# Side-chain chemistry at a minibinder–phosphoesterase interface

A small nonpolar patch bordered by charged residues poses a particular chemical problem: a binder has to displace water from the hydrocarbon surface while leaving the neighbouring polar groups solvated or paired. The target here, a phosphoesterase from a Bacillota bacterium, presents such a site across helical segments and their adjoining loops.

Target sequence: MHYTIGVISDTHGLLRPEIFSIFAKVDLIIHAGDIGRPEVLSDLEAVAPIKAVLGNVDSRYDFPRVKLAETVDVMGRRIYVIHNRHQFTANPASQKIDLVIFGHSHQPYHERENGILYFNPGSAGPRRFSYPIAVGMITLTDESIEAKHIYLKD

Starting design, a helical minibinder of 89 residues: SKRLEEAYEAFQEFAKIAREAERAHRRGERDLSGYYRKLFKYAEEFGWLYYLLLKLARRLGDKEVIREAEEKVREVDAEEEREERRRRR

None of these binders has been made or assayed, and all structures and binding effects are computed.

Target P17, F20, A24, A46 and V47 supply nonpolar surface, while E18, K25 and D43 supply charge. In the starting model, the binder meets the site with L4, Y8 and F11 from helix 1, W48, Y51, L52 and K55 from helix 3, and D77 and E80 from helix 4. Each design applies mutations to the running best and is compared with it.

## The periphery of the site

Design 1 carries L4->M, and its predicted binding is on par with that of the running best. On binder helix 1, leucine and methionine both rest against target P17 and E18. A flexible nonpolar chain of similar volume apparently does the same job, and L4 stays.

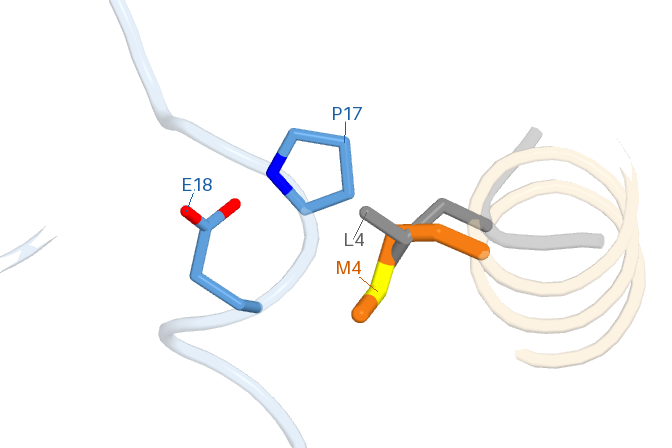
Binder mutation L4->M beside target P17 and E18, with the old side chain in gray, the new one in orange and target residues in blue. Dashes in these pictures mark polar contacts in a single prediction; the text goes by what most predictions agree on, which may be fewer bonds.

Design 2, D77->E, shows essentially no change in computed affinity. The aspartate on binder helix 4 forms a salt bridge with target K25, whereas the longer glutamate finds no lasting partner. This bridge may contribute little, perhaps because binder E80 also pairs with that lysine. D77 is retained.

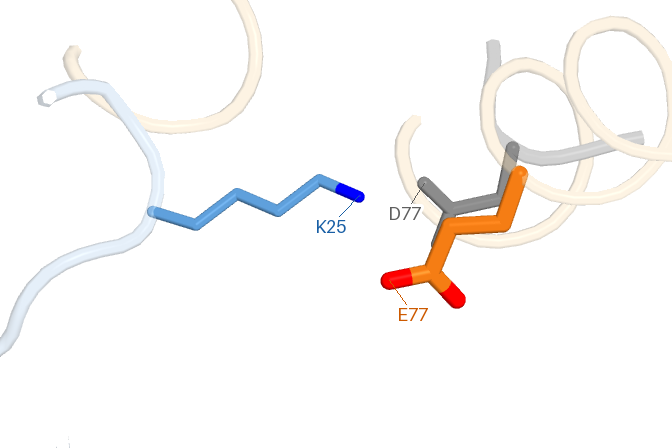
Binder mutation D77->E with target K25.

For design 3, Y8->Q, the prediction is, in a word, neutral. Tyrosine on binder helix 1 lies against target P17 and F20, and glutamine keeps only the proline contact. The ring's contact with F20 therefore seems dispensable. The running best is unchanged.

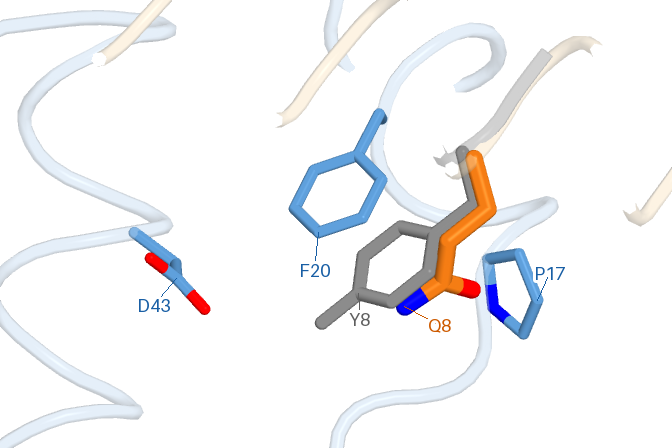
Binder mutation Y8->Q with target P17, F20 and D43.

## Helix 3 and its surroundings

In design 4, Y36->F + W48->F + K63->R, modelled recognition of the target is poorer. Binder positions 36 (helix 2) and 63 (helix 4) make no stable contact before or after. On helix 3, W48 covers target F20, S21 and A24, but the smaller phenylalanine does not reach A24.

Other contacts shift as well. Binder F11 loses target V47, binder L52 loses target A24, and binder K55 loses its hydrogen bond to the backbone of target V26, although binder Y8 gains one to target D43. The smaller ring may alter how the binder sits, but its effect is not separated from the other mutations. All three are discarded.

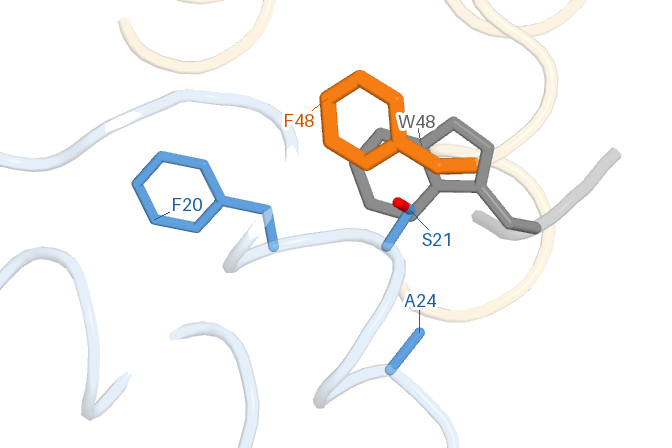
Binder mutation W48->F with target F20, S21 and A24.

Design 5 carries L52->V, and its predicted binding is stronger than that of the running best. Leucine on binder helix 3 touches target A24 and V47, while valine touches only V47. Losing a contact does not itself explain a gain, though the shorter side chain may let the surrounding surfaces fit with less crowding. V52 is carried forward.

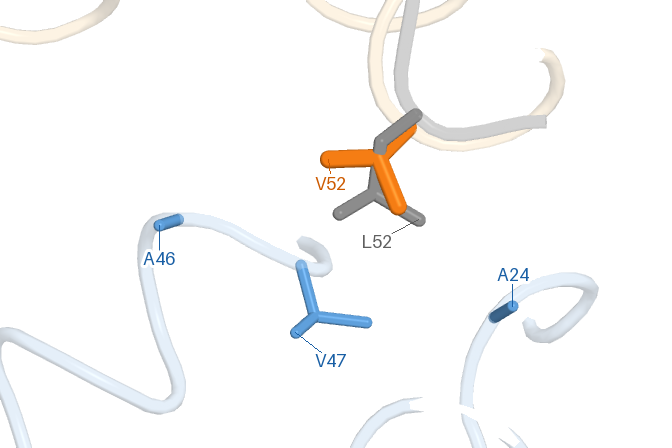
Binder mutation L52->V with target A24, A46 and V47.

Design 6, L4->H + K55->Q + D77->N, shows a large loss in computed affinity. In the running best, binder L4 lies against target P17 and E18, binder K55 hydrogen-bonds to the backbone of target A24, V26 and V47, and binder D77 pairs with target K25. The variant cannot be placed reliably on the target, so its contacts are unknown.

Lysine's ammonium group suits a cluster of backbone carbonyls, and a shorter, neutral glutamine is plausibly a poor substitute. However, the design also makes position 4 more polar and removes the charge at 77, so the cause remains unresolved. None of the mutations is kept.

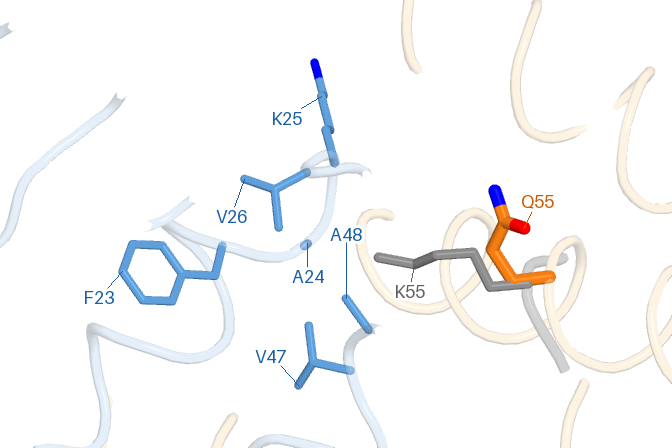
Binder mutation K55->Q with target F23, A24, K25, V26, V47 and A48.

## Along helix 1

For design 7, K16->R, the predicted effect is neutral. Neither side chain at this binder helix 1 position engages the target persistently, and the positive charge is conserved. K16 remains.

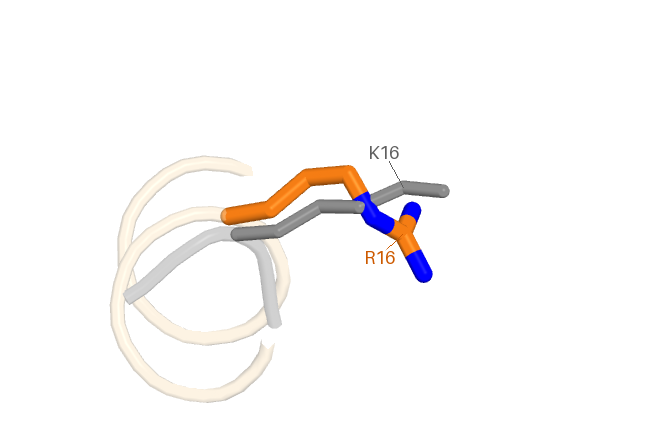
Binder mutation K16->R, with no target residue near enough to draw.

In design 8, Q12->M, modelled recognition of the target is better. Glutamine on binder helix 1 has no stable target contact, whereas methionine settles against target D43. Methionine cannot pair with the charge, so the benefit probably comes from added van der Waals contact beside the nonpolar patch. M12 joins the running best.

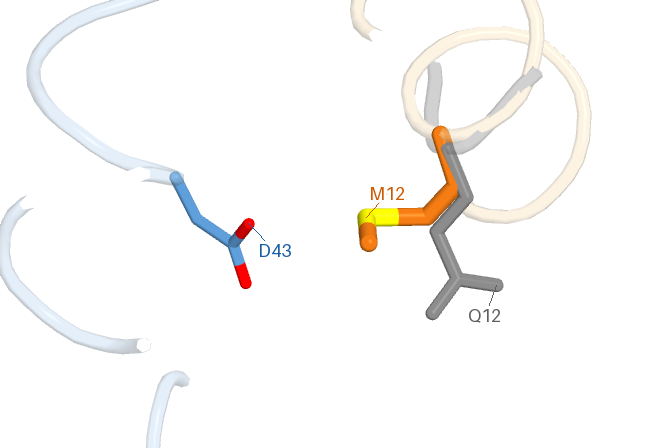
Binder mutation Q12->M with target D43.

Design 9 carries F11->K, and its predicted binding is far weaker than that of the running best. The phenylalanine on binder helix 1 spans target F20, A46 and V47. With lysine, the model yields no trustworthy bound arrangement. The likely reason is that the mutation removes a broad hydrophobic contact and places a charge against nonpolar surface. F11 is retained.

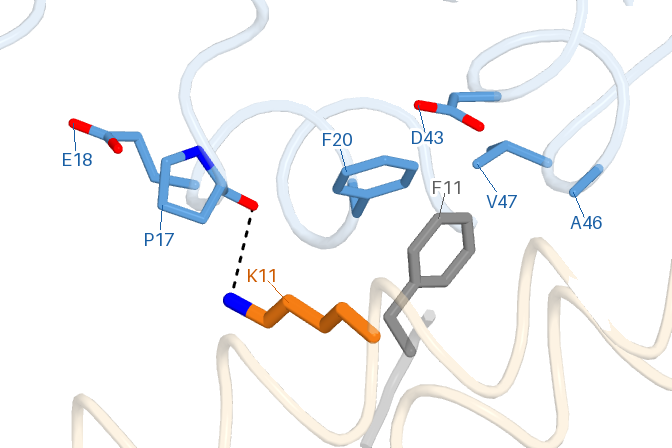
Binder mutation F11->K with target P17, E18, F20, D43, A46 and V47.

Design 10, L4->F, shows a loss in computed affinity. Binder L4 contacts target P17 and E18, but phenylalanine keeps only E18. Since methionine preserves both contacts without penalty, shape seems to matter here: a rigid ring may fit beside the proline less well than a nonaromatic chain. L4 stays.

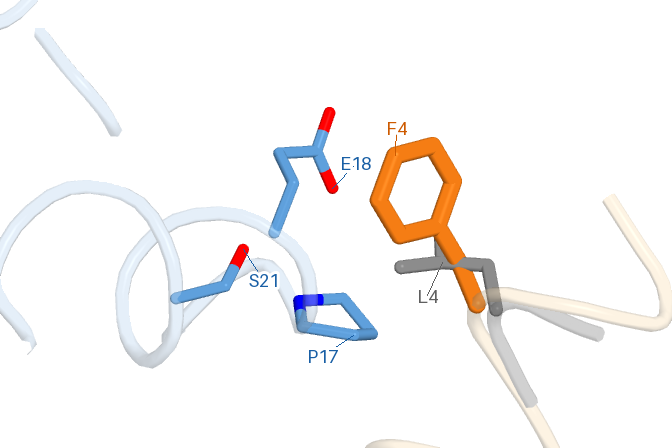
Binder mutation L4->F with target P17, E18 and S21.

For design 11, E5->M + Y36->F + G47->S, the prediction is an improvement. On binder helix 1, E5 has no lasting target contact and M5 only grazes target P17. Binder positions 36 (helix 2) and 47 (helix 3) make no stable contact in either form. Serine in place of glycine could steady helix 3, but the contacts do not explain the gain, and no single mutation can be credited. All three are carried forward.

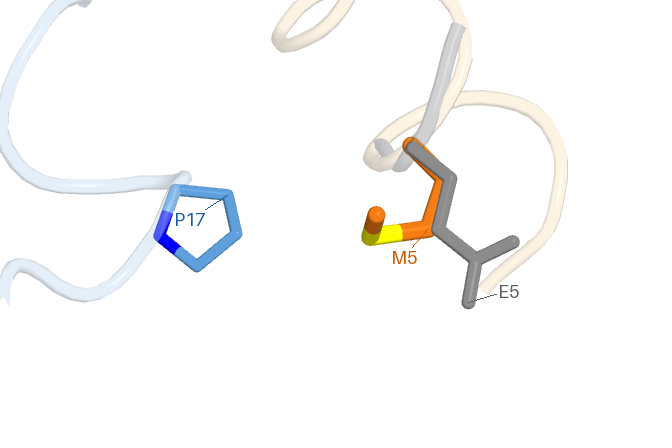
Binder mutation E5->M with target P17.

## The nonpolar patch and outlying positions

In design 12, E64->R, modelled recognition of the target is about the same. This binder helix 4 position has no persistent target partner with either charge, which probably explains why the reversal is tolerated. E64 remains.

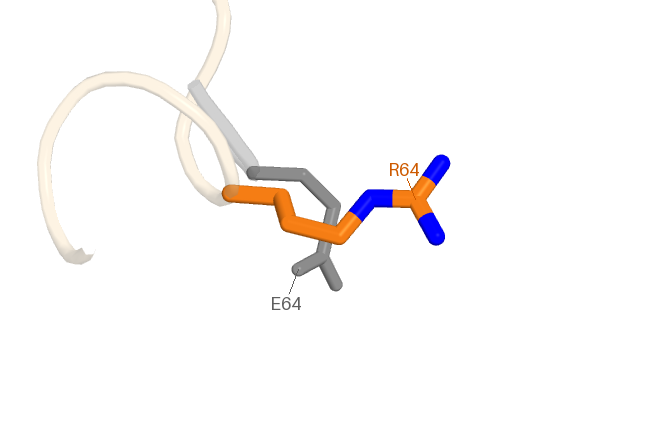
Binder mutation E64->R, with no target residue within drawing distance.

Design 13 carries E45->Q + W48->F + R86->G, and its predicted binding is weaker than that of the running best. Binder positions 45 (helix 2) and 86 (helix 4) form no stable target contacts before or after. Binder F48 keeps the tryptophan's contacts with target F20, S21 and A24, and binder R19 gains a salt bridge to target D43.

These contacts alone do not account for the loss. Phenylalanine may cover the same residues less fully, or glycine may loosen helix 4. The mutations are discarded.

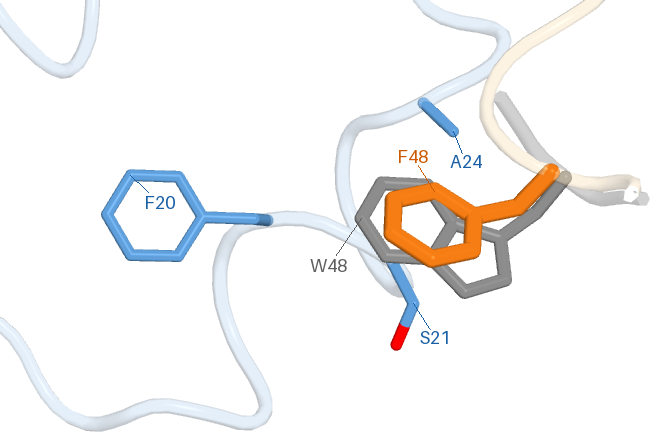
Binder mutation W48->F in design 13, with target F20, S21 and A24.

Design 14, M12->K + W48->F + V52->L, shows a large loss in computed affinity. Binder K12 replaces methionine's packing against target D43 with a salt bridge, and binder F11 now touches that aspartate too. Binder F48 still meets target F20, S21 and A24, while binder L52 reaches target A24 in addition to V47.

The design replaces two residues that were each favorable when introduced alone, which plausibly contributes, although the individual shares are unknown. A new salt bridge need not repay the cost of desolvating its charges. The running best is unchanged.

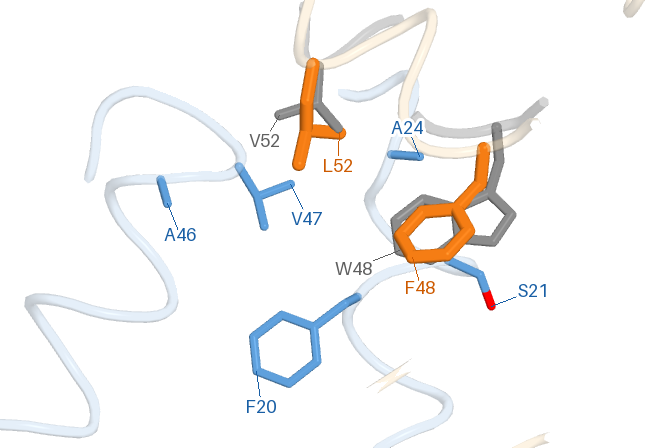
Binder mutations W48->F + V52->L with target F20, S21, A24, A46 and V47.

For design 15, Y8->W, the prediction is far worse. Both rings on binder helix 1 contact target P17 and F20, so the contacts offer no explanation. Given that the smaller glutamine is tolerated, the bulkier indole may be difficult to accommodate. Y8 is retained.

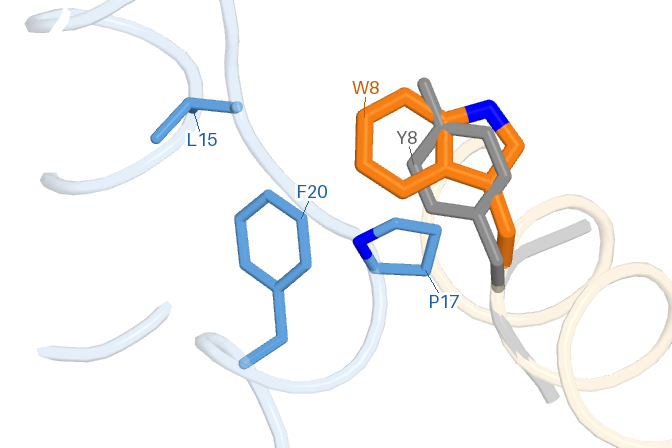
Binder mutation Y8->W with target L15, P17 and F20.

In design 16, E84->A, modelled recognition of the target is intact but no better. Neither residue on binder helix 4 holds a contact with the target, and alanine is well suited to a helix. E84 stays.

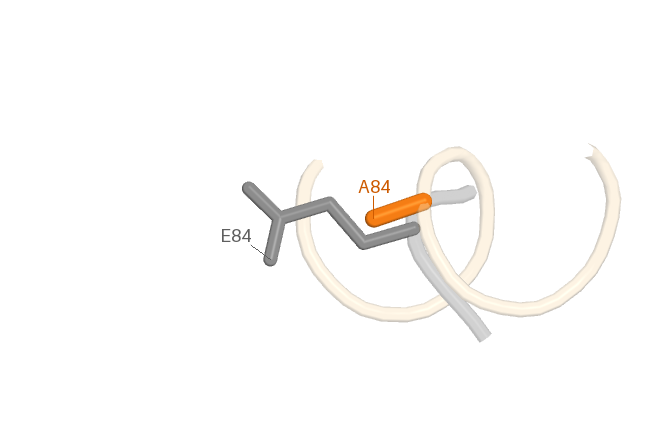
Binder mutation E84->A, with no target residue close enough to show.

## The interface as a whole

The overall best is design 11, which differs from the start by E5->M + Q12->M + Y36->F + G47->S + L52->V. It is predicted to bind far better than the starting design, and its interface is modelled with confidence.

Final sequence: SKRLMEAYEAFMEFAKIAREAERAHRRGERDLSGYFRKLFKYAEEFSWLYYVLLKLARRLGDKEVIREAEEKVREVDAEEEREERRRRR

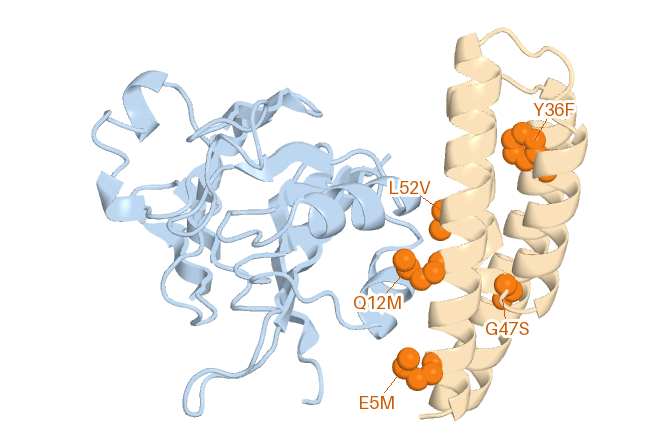
The final complex, with the target in pale blue, the binder in pale orange and side chains that differ from the start as orange spheres.

The predictions favor a closely fitted nonpolar centre: binder F11 over target F20, A46 and V47, a compact binder V52 against target V47, and binder W48 across target F20, S21 and A24. Every design with W48->F fares worse, although that mutation never appears alone. Toward the edge, they favor binder M12 against target D43, leucine or methionine at binder position 4, and tyrosine or glutamine at position 8.

The preferred model also keeps binder K55 on the backbone of target A24, V26 and V47, binder Y51 against target A24 and K25, and binder D77 and E80 paired with target K25. Support for these is less direct, since K55 is changed only in combination, Y51 and E80 are never varied, and the D77 bridge appears dispensable.

The predictions disfavor lysine at binder position 11, phenylalanine at 4 and tryptophan at 8, and they are indifferent to the single mutations tried away from the contact surface. At this site they reward side chains of suitable size and shape more consistently than added bulk or additional salt bridges.